# Side-chain swaps in an antibody Fv modelled against a CATRA-associated small protein

The target was a CATRA-Associated Small Protein domain-containing protein from Micromonosporaceae, possibly a single domain of it.

Target sequence: MDLPGSWDYETVQDAVDVLQDLVLWEMSTQRWEHVAAILGRIDAALGARDADELRQAVAELEISGPVRILRIGGKTVTGVPQPVLDLRNTLVHKLTPERRNAPEDDRGRQQPR

Starting Fv: VH: QVQLVQSGAEVKKPGSSVKVSCKASGGSISIRPVSWVRQAPGQGLEWMGWILPIVGDTNYAQKFQGRVIITADESSNTAYMELNSLKSEDTAVYYCAKYEKTRGGPGPGGTTWFLAIWGQGTMVTVSS VL: DIVLTQTPLSLPVSLGDQASISCRSSQSLLDIVGINNLHWYLQKPGQSPKLLIYKNTDRASGVPDRFSGSGSGTDFTLKISRVEAEDLGVYFCSQNQDYFPETFGAGTKLELK

Predicted structure:
């Protein structure tokens, strides 16, 4: 999937970073449902080539991680549920084509950047 | 490259309000949180709150709940902080600051957020 | 809220001295992957704060290697191996363990004797 412009590349890098981190998150079922909805928005934005929605959904995902202050003893927290992990893995694949398997810190496309 | 330029100094009376602007150039503020931090004369830094401009989400420090309003206008690339019901102890330099984060490593974890770019500060003096 | 306590509040030095600044946190800042979410900022006279060190040990771009951070959990130290005139100012530690609220230490003023 080809994305336009260098600012879309920065958003793609941000998405990959947060998708890598989320496998470590432990959250309630309700919060995982919220995360799953954001992942669905990312997937839809990629399919529609909607760069503005992609930026918005990724930015929202980045602030959705665990909140330690509100740990409630009666609520069960879990690691990433399998359906969320499956969607996360699909998104990582869509965002990291084979030619980008080496780590990259530059913005823009993965070509001689 | 990204710069934050704040509005000029203000002198206010107790009970009034102030609204400080923070305009970015050389890059967008849309996808990173922008915080407001103040520093009273001779004192340390006090976090007031933040906004994520692209969605408009805010979070305020409990001390300022009910008195502070943080907004952003993506079209002008500008964040704003309004502080109401001013008191003499609100005399301070007010900074806007934009977060950046590290790139992730090859495995999970490692992303860290920090206040990378700060405005020049706006002195607000509250005196009768 | 997580409270950060810095000591000393004032640190008089001669140029070329070694300097150490302590930051103690009311709660552990060590996360599940072993990263300390403690950062250091320097505010030079008449200037805005600037990032100096993030994740306790990583120097921001352009920060010379005479600056180092150490410690873990609740006890952290910023060390300057040879103080130069450009290092004078107020040093603040900060934490964002729960993302928000962010808190700062009271600051340590590094000044000439």
């Amino acid at each position: 999937m080809d994305l336009p412009g260098s600012w879309d590349y920065e958003t793609v890098q941000d998405a990959v970073d947060v998708l890598q981190d989320l496998v470590l998150w432990e959250m309630s079922t309700q919060r995982w449902e919220h995360v799953a909805a954001i992942l669905g928005r990312i997937d839809a934005a990629l399919g529609a080539r909607d760069a503005d929605e992609l930026r918005q959904a990724v930015a929202e995902l980045e602030i959705s991680g665990p909140v330690r202050i509100l740990r409630i003893g009666g609520k069960t927290v879990t690691g990433v549920p399998q359906p969320v992990l499956d969607l996360r893995n699909t998104l990582v694949h869509k965002l990291t084509p084979e030619r980008r398997n080496a780590p990259e810190d530059d913005r823009g496309r993965q070509q001689p950047r | 490259q990204v710069q934050l330029v704040q509005s000029g100094a203000e002198v206010k009376k107790p009970g009034s309000s102030v609204k400080v602007s923070c305009k970015a150039s050389g890059g967008s503020i849309s996808i990173r949180p922008v915080s407001w931090v103040r520093q009273a004369p001779g004192q340390g830094l006090e976090w007031m709150g933040w906004i994520l401009p692209i969605v408009g989400d805010t979070n305020y420090a409990q001390k300022f709940q009910g008195r502070v309003i943080i907004t952003a206008d993506e079209s002008s690339n500008t964040a704003y902080m309004e502080l109401n019901s001013l008191k003499s102890e609100d005399t301070a330099v007010y900074y806007c600051a934009k977060y950046e984060k590290t790139r992730g490593g090859p495995g999970p974890g490692g992303t860290t957020w920090f206040l990378a770019i700060w405005g020049q500060g706006t002195m607000v003096t509250v005196s009768s | 809220d997580i409270v950060l306590t810095q000591t000393p509040l004032s640190l008089p030095v001669s140029l070329g001295d070694q300097a150490s600044i302590s930051c103690r946190s009311s709660q552990s800042l060590l996360d599940i992957v072993g990263i300390n979410n403690l950062h250091w900022y320097l505010q030079k006279p008449g200037q805005s704060p600037k990032l100096l060190i993030y994740k306790n040990t990583d120097r921001a771009s352009g920060v010379p290697d005479r600056f180092s951070g150490s410690g873990s959990g609740t006890d952290f130290t910023l060390k300057i191996s040879r103080v130069e005139a450009e290092d004078l100012g107020v040093y603040f530690c900060s934490q964002n363990q729960d993302y928000f609220p962010e808190t700062f230490g009271a600051g340590t003023k590094l000044e000439l004797k």

The site comprised an acidic helical stretch (E10, D14, D17, D21), a second helical stretch from R55 to I63, and the following loop around R68. Initially, VH CDR-H1 and CDR-H2 lay against the second stretch, CDR-H3 reached the first, and VL CDR-L3 met the loop.

All structures and outcomes here were computed by a predictive model, and none was measured. Binder residues are marked VH or VL, unmarked residues belong to the target, and numbering runs sequentially along each chain.

## 1. VH D57I, VH G105T and VL N37Y

VH D57 in CDR-H2 grazed I63, VH G105 in CDR-H3 grazed Q20, and VL N37 in CDR-L1 had no stable contact. With these swaps predicted affinity rose, and all were carried forward.

In a shifted pose, VH I57 rested against E60 and I63, while the other new residues made no lasting contact. Replacing a carboxylate near E60 with a hydrophobic group plausibly helped, although that swap was not isolated.

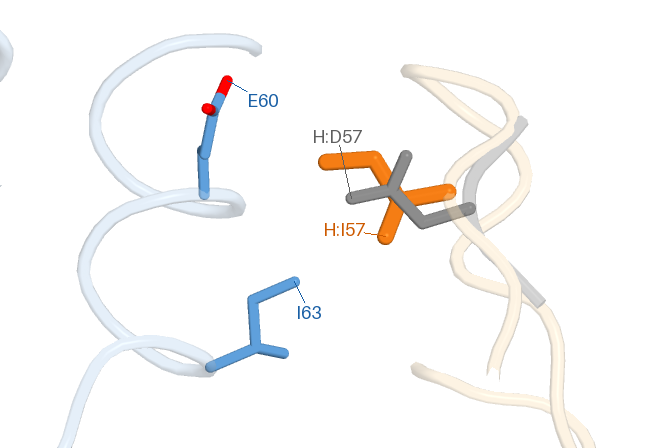
VH D57I beside E60 and I63, with the old side chain gray, the new one orange and target residues blue. These views use one predicted model apiece and draw its polar contacts as dashes; a bond that most other predictions lack is treated as absent in the text.

## 2. VH W50P, VH I54Y and VL D98R

In CDR-H2, VH W50 covered I63 and VH I54 lay against R55 and Q56. VL D98 in CDR-L3 touched V67 and R68, hydrogen-bonding to the latter's backbone. The variant underperformed the best design so far in silico.

The pose moved: VH P50 lost contact, VH Y54 kept only R55, and VL R98 merely skimmed E62, G65 and P66. Uncovering I63 or bringing positive charge toward R68 could each have been costly.

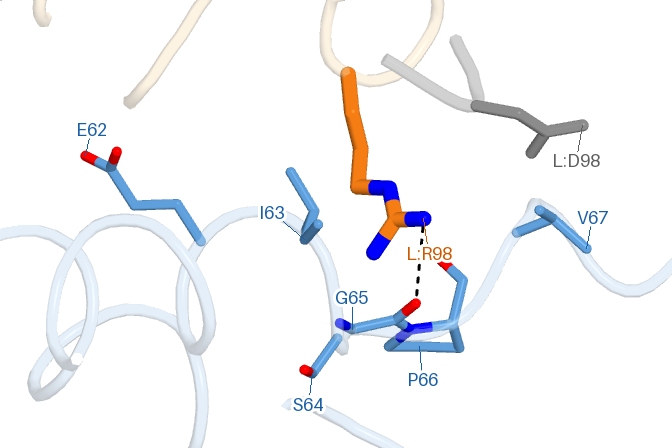
VL D98R with target residues E62 to V67, the old binder superposed on the new pose.

## 3. VH V55S

VH V55 in CDR-H2 touched Q56. This single swap made the design more likely to bind, by the model, and was retained.

VH S55 reached both Q56 and E60. Elsewhere, VH L52 gained contact with E60 and VL D98 formed a salt bridge with R68. A small hydroxyl-bearing residue probably suited these polar neighbours better than a branched hydrocarbon.

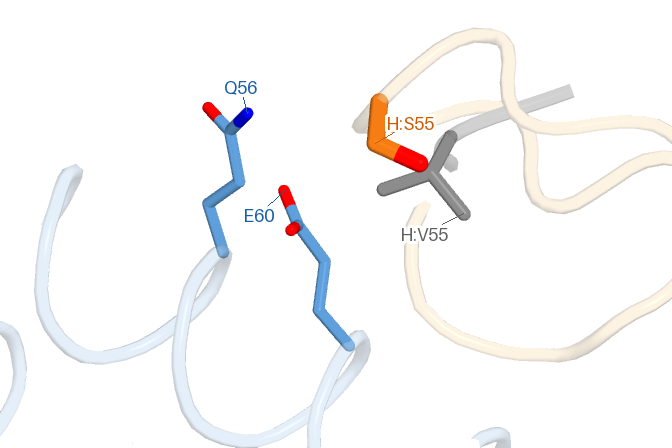
VH V55S beside Q56 and E60.

## 4. VH I54W, VL D31L and VL N96M

VH I54 contacted R55 and Q56, VL D31 in CDR-L1 brushed L70, and VL N96 in CDR-L3 had no steady partner. Predicted affinity fell sharply.

VH W54 extended its contacts to D52, but neither new VL residue engaged the target. VH R103 gained a salt bridge to D14 while losing its bonds to D17, Q20 and D21. That rearrangement may have mattered, but could not be traced to one swap.

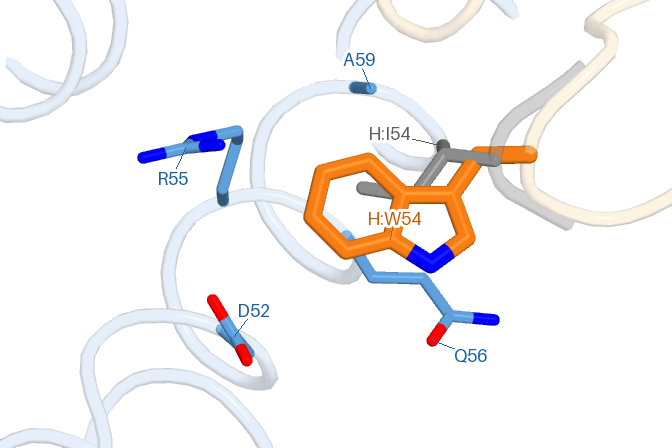
VH I54W with D52, R55, Q56 and A59.

## 5. VH I31T and VL D31T

VH I31 in CDR-H1 lay against A59, and VL D31 had only its marginal contact with L70. The pair of threonines outperformed the best design so far in silico, and both were kept.

As the pose shifted, VH T31 touched R55 as well as A59, and VL T31 met R68. The backbones of VH G109 and VH T111 also hydrogen-bonded to R68, although some CDR-H3 contacts with D17 disappeared. Closer engagement of R68 was a likely contributor.

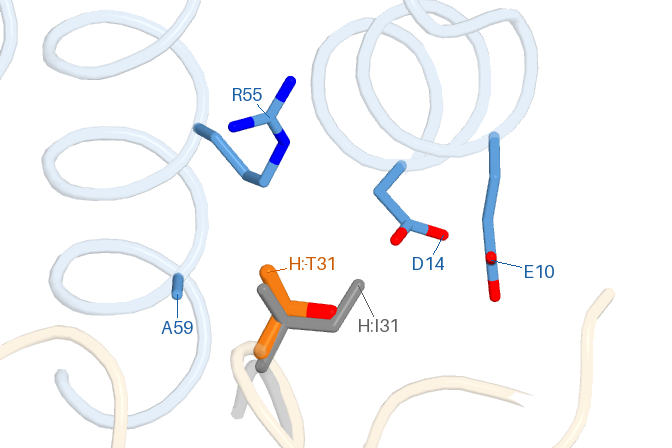
VH I31T with E10, D14, R55 and A59.

## 6. VH R103P, VH G110Y and VH W113V

All three positions lay in CDR-H3. VH R103 touched Q13 and formed salt bridges with D14 and D17, VH G110 skimmed W25, P66 and R68, and VH W113 leaned on E62. The model judged this variant less likely to bind.

VH Y110 hydrogen-bonded to D17 in an altered pose, but VH P103 and VH V113 lost touch with the target. The new bond apparently could not compensate for the missing charge pairs and aromatic surface.

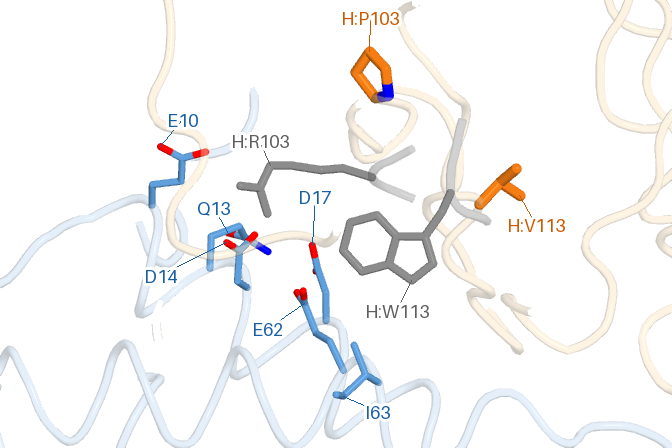
VH R103P and VH W113V with E10, Q13, D14, D17, E62 and I63.

## 7. VH S55R and VL Q97W

VH S55 sat against Q56 and E60. VL Q97 in CDR-L3 touched I69 and bonded to R68 through its own backbone. Predicted affinity declined.

The binder repositioned, and VH R55 formed a salt bridge with E60 but also approached the like-charged R41. VL W97 only grazed P66. Either the repulsion or the lost loop contacts may have outweighed the added bridge.

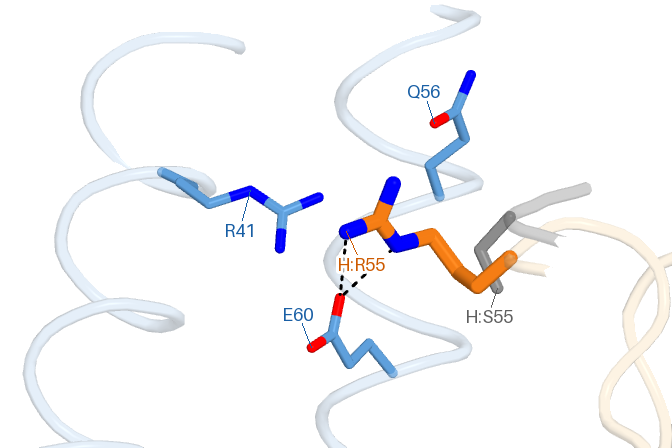
VH S55R with R41, Q56 and E60.

## 8. VH L52N, VH G110P and VL N37Y's tyrosine to tryptophan (VL Y37W)

VH L52 in CDR-H2 spanned A59, E60 and I63, VH G110 made only glancing contacts, and VL Y37 now lay against R68. In silico, the variant underperformed by a wide margin.

In the changed pose, VH P110 reached L24, but VH N52 scarcely met the leucine's former partners and VL W37 left R68. An amide is probably a poor cover for nonpolar A59 and I63, though the other swaps may have shared the cost.

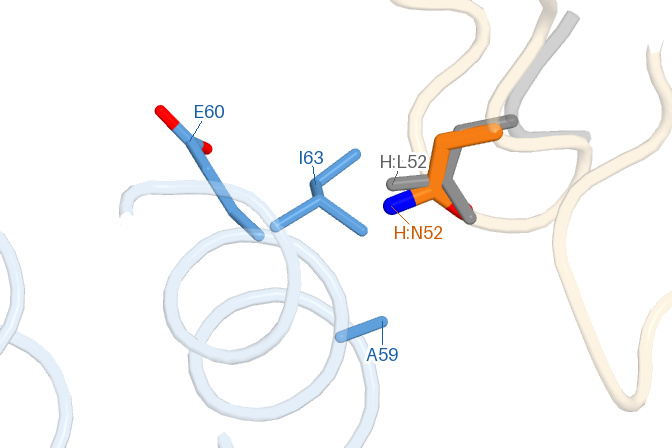
VH L52N with A59, E60 and I63.

## 9. VL T31L

VL T31 rested against R68. Replacing it left predicted affinity essentially unchanged, so the threonine stayed.

VL L31 contacted I69 instead, and VL I32 gained V67. The position seemed to accept either a polar or a hydrophobic neutral residue, with one loop contact substituting for another.

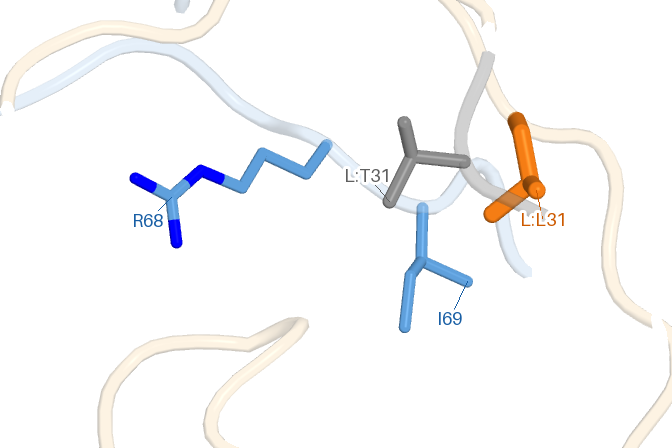
VL T31L beside R68 and I69.

## 10. VH T31V and VH S55G

VH T31 touched R55 and A59, and VH S55 touched Q56 and E60. By the model, the variant was about as likely to bind as the best design so far, and it was not adopted.

VH V31 retained A59, while VH G55 only brushed its neighbours. Neither hydroxyl appeared essential, which suggested that small size mattered more than polarity.

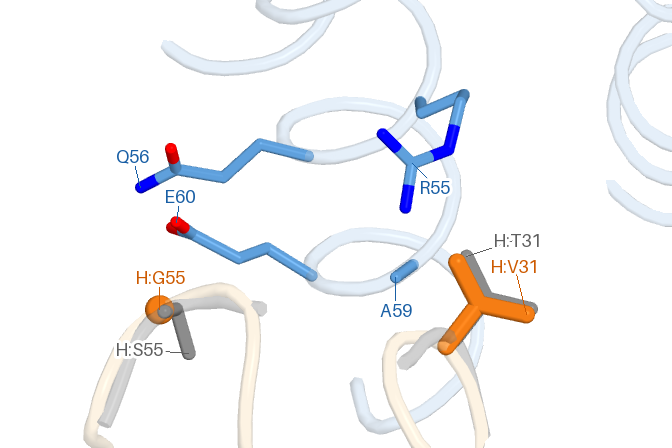
VH T31V and VH S55G with R55, Q56, A59 and E60.

## 11. VH T31I and VH S55V

The same two residues, spanning R55 to E60, reverted to their starting identities. A large fall in predicted affinity followed.

VH I31 touched E10 and R55 instead of A59, and VH V55 kept Q56 and E60. VH L52 lost E60, and VH T111 lost its backbone bond to R68. Together with variants 3 and 10, this suggested that extra bulk disturbed the seating of neighbouring residues.

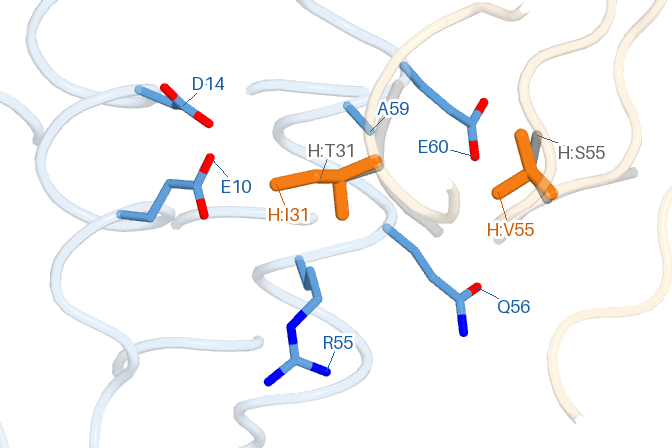
VH T31I and VH S55V with E10, D14, R55, Q56, A59 and E60.

## 12. VH G107H

VH G107 in CDR-H3 hydrogen-bonded to D21 through its backbone. The variant performed on a par with the best design so far in silico, and the glycine remained.

VH H107 preserved that bond, added another to W25 and lay against D21. Adjacent residues gained contacts with D17, Q20 and L24. Why these additions brought no advantage was unclear.

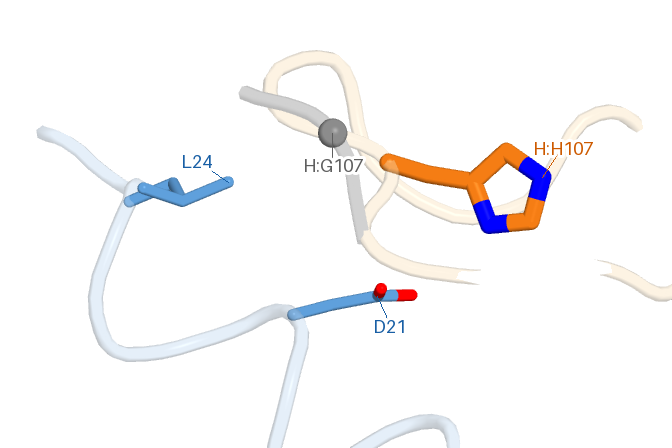
VH G107H with D21 and L24.

## 13. VH I54D and VH P108L

VH I54 lay along R55 and Q56, and VH P108 in CDR-H3 rested on L24. The design became far less likely to bind, by the model.

VH D54 formed a salt bridge with R55, but VH L108 hardly reached L24, and the displaced pose lost the VH G109 bond to R68. An exposed ion pair may have been a poor exchange for nonpolar contact, or removing the proline may have loosened CDR-H3.

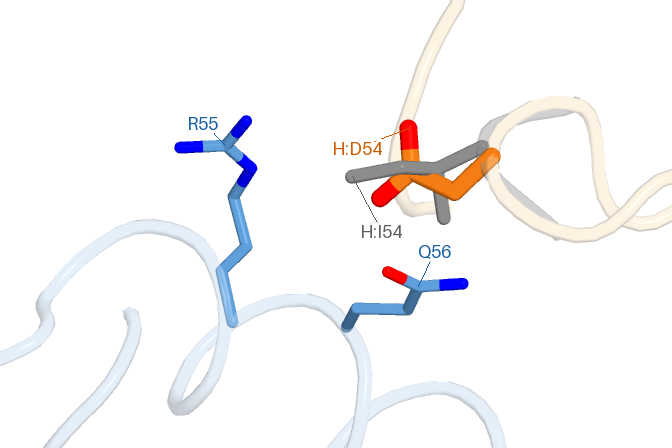
VH I54D with R55 and Q56, the old binder superposed on the new pose.

## 14. VL Y99R

VL Y99 in CDR-L3 lay against G65 and R68, hydrogen-bonding to R68 and the P66 backbone. Predicted affinity dropped with this swap alone.

VL R99 bonded to the G65 backbone and touched P66, but abandoned R68. As the pose shifted, VH G109, VH T111 and VL I32 also lost their bonds to R68. The tyrosine probably helped hold that arginine in place, a role ill suited to another cation.

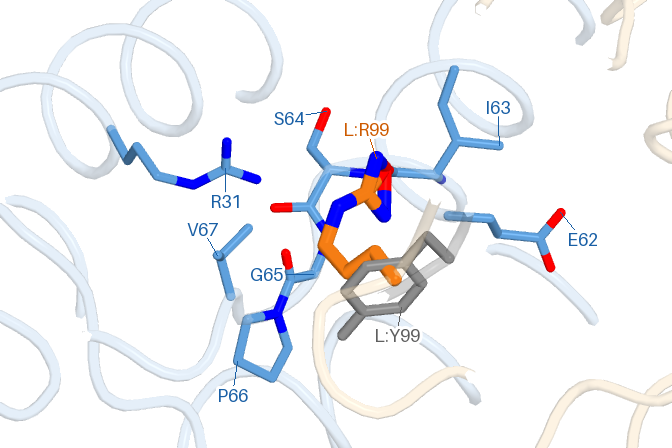
VL Y99R with target residues R31 and E62 to V67.

## 15. VH I54L and VH R103H

VH I54 contacted R55 and Q56, while VH R103 touched Q13 and paired with D14 and D17. This combination underperformed in silico.

VH L54 kept both contacts, whereas VH H103 only grazed D17. VH T31 also lost A59. Histidine is shorter than arginine and mostly uncharged, so the missing salt bridges were the likelier cause, consistent with variant 6.

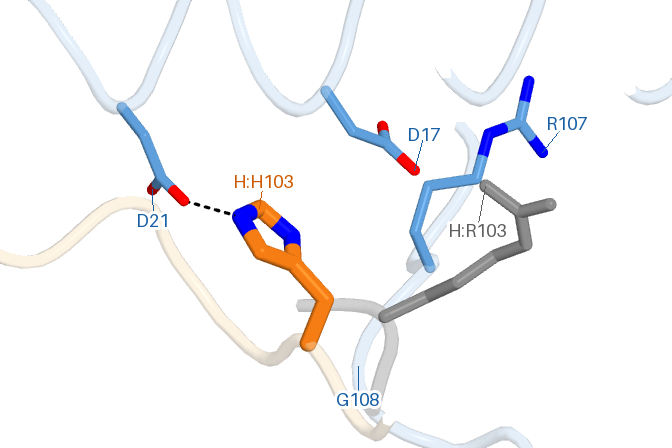
VH R103H with target residues D17, D21, R107 and G108, the old binder superposed on the new pose.

## The best design and the target's preferences

Variant 5 was the best overall, carrying VH I31T, V55S, D57I and G105T with VL D31T and N37Y. Its predicted affinity was far above that of the starting Fv, and its interface was modelled with confidence.

Final Fv: VH: QVQLVQSGAEVKKPGSSVKVSCKASGGSISTRPVSWVRQAPGQGLEWMGWILPISGITNYAQKFQGRVIITADESSNTAYMELNSLKSEDTAVYYCAKYEKTRGTPGPGGTTWFLAIWGQGTMVTVSS VL: DIVLTQTPLSLPVSLGDQASISCRSSQSLLTIVGINYLHWYLQKPGQSPKLLIYKNTDRASGVPDRFSGSGSGTDFTLKISRVEAEDLGVYFCSQNQDYFPETFGAGTKLELK

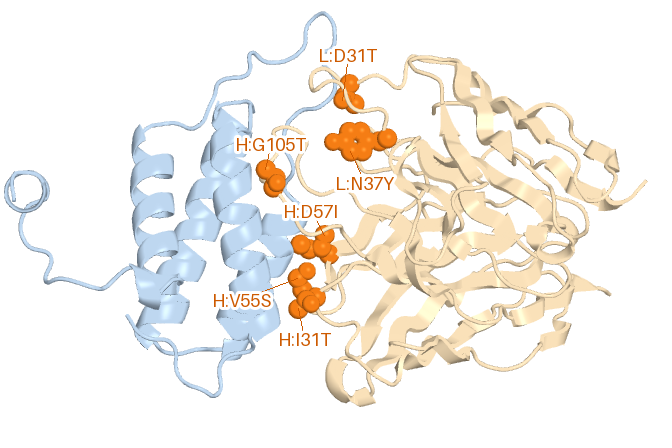
The final complex, with the target pale blue, the binder pale orange and side chains that differ from the start as orange spheres.

The predictions favored long cationic side chains facing E10, D14, D17 and E62, as supplied by VH R32, K101 and R103. Along R55 to I63 they favored hydrophobic cover from VH W50, L52, I54 and I57, flanked by small residues at VH 31 and 55. At R68 they favored VL Y99 and a network of backbone hydrogen bonds from CDR-H3, CDR-L1 and CDR-L3, with VL D98 pairing with R71 nearby. VL 31 and VH 107 tolerated the single swaps tried in the final pose.

The model disfavored arginine at VL 99 and added bulk at VH 31 and 55. Variants that replaced VH W50, L52, I54 or R103 also fared worse, though always with other swaps present. New salt bridges or extra contacts were not enough when the existing hold on the helices or on R68 was lost.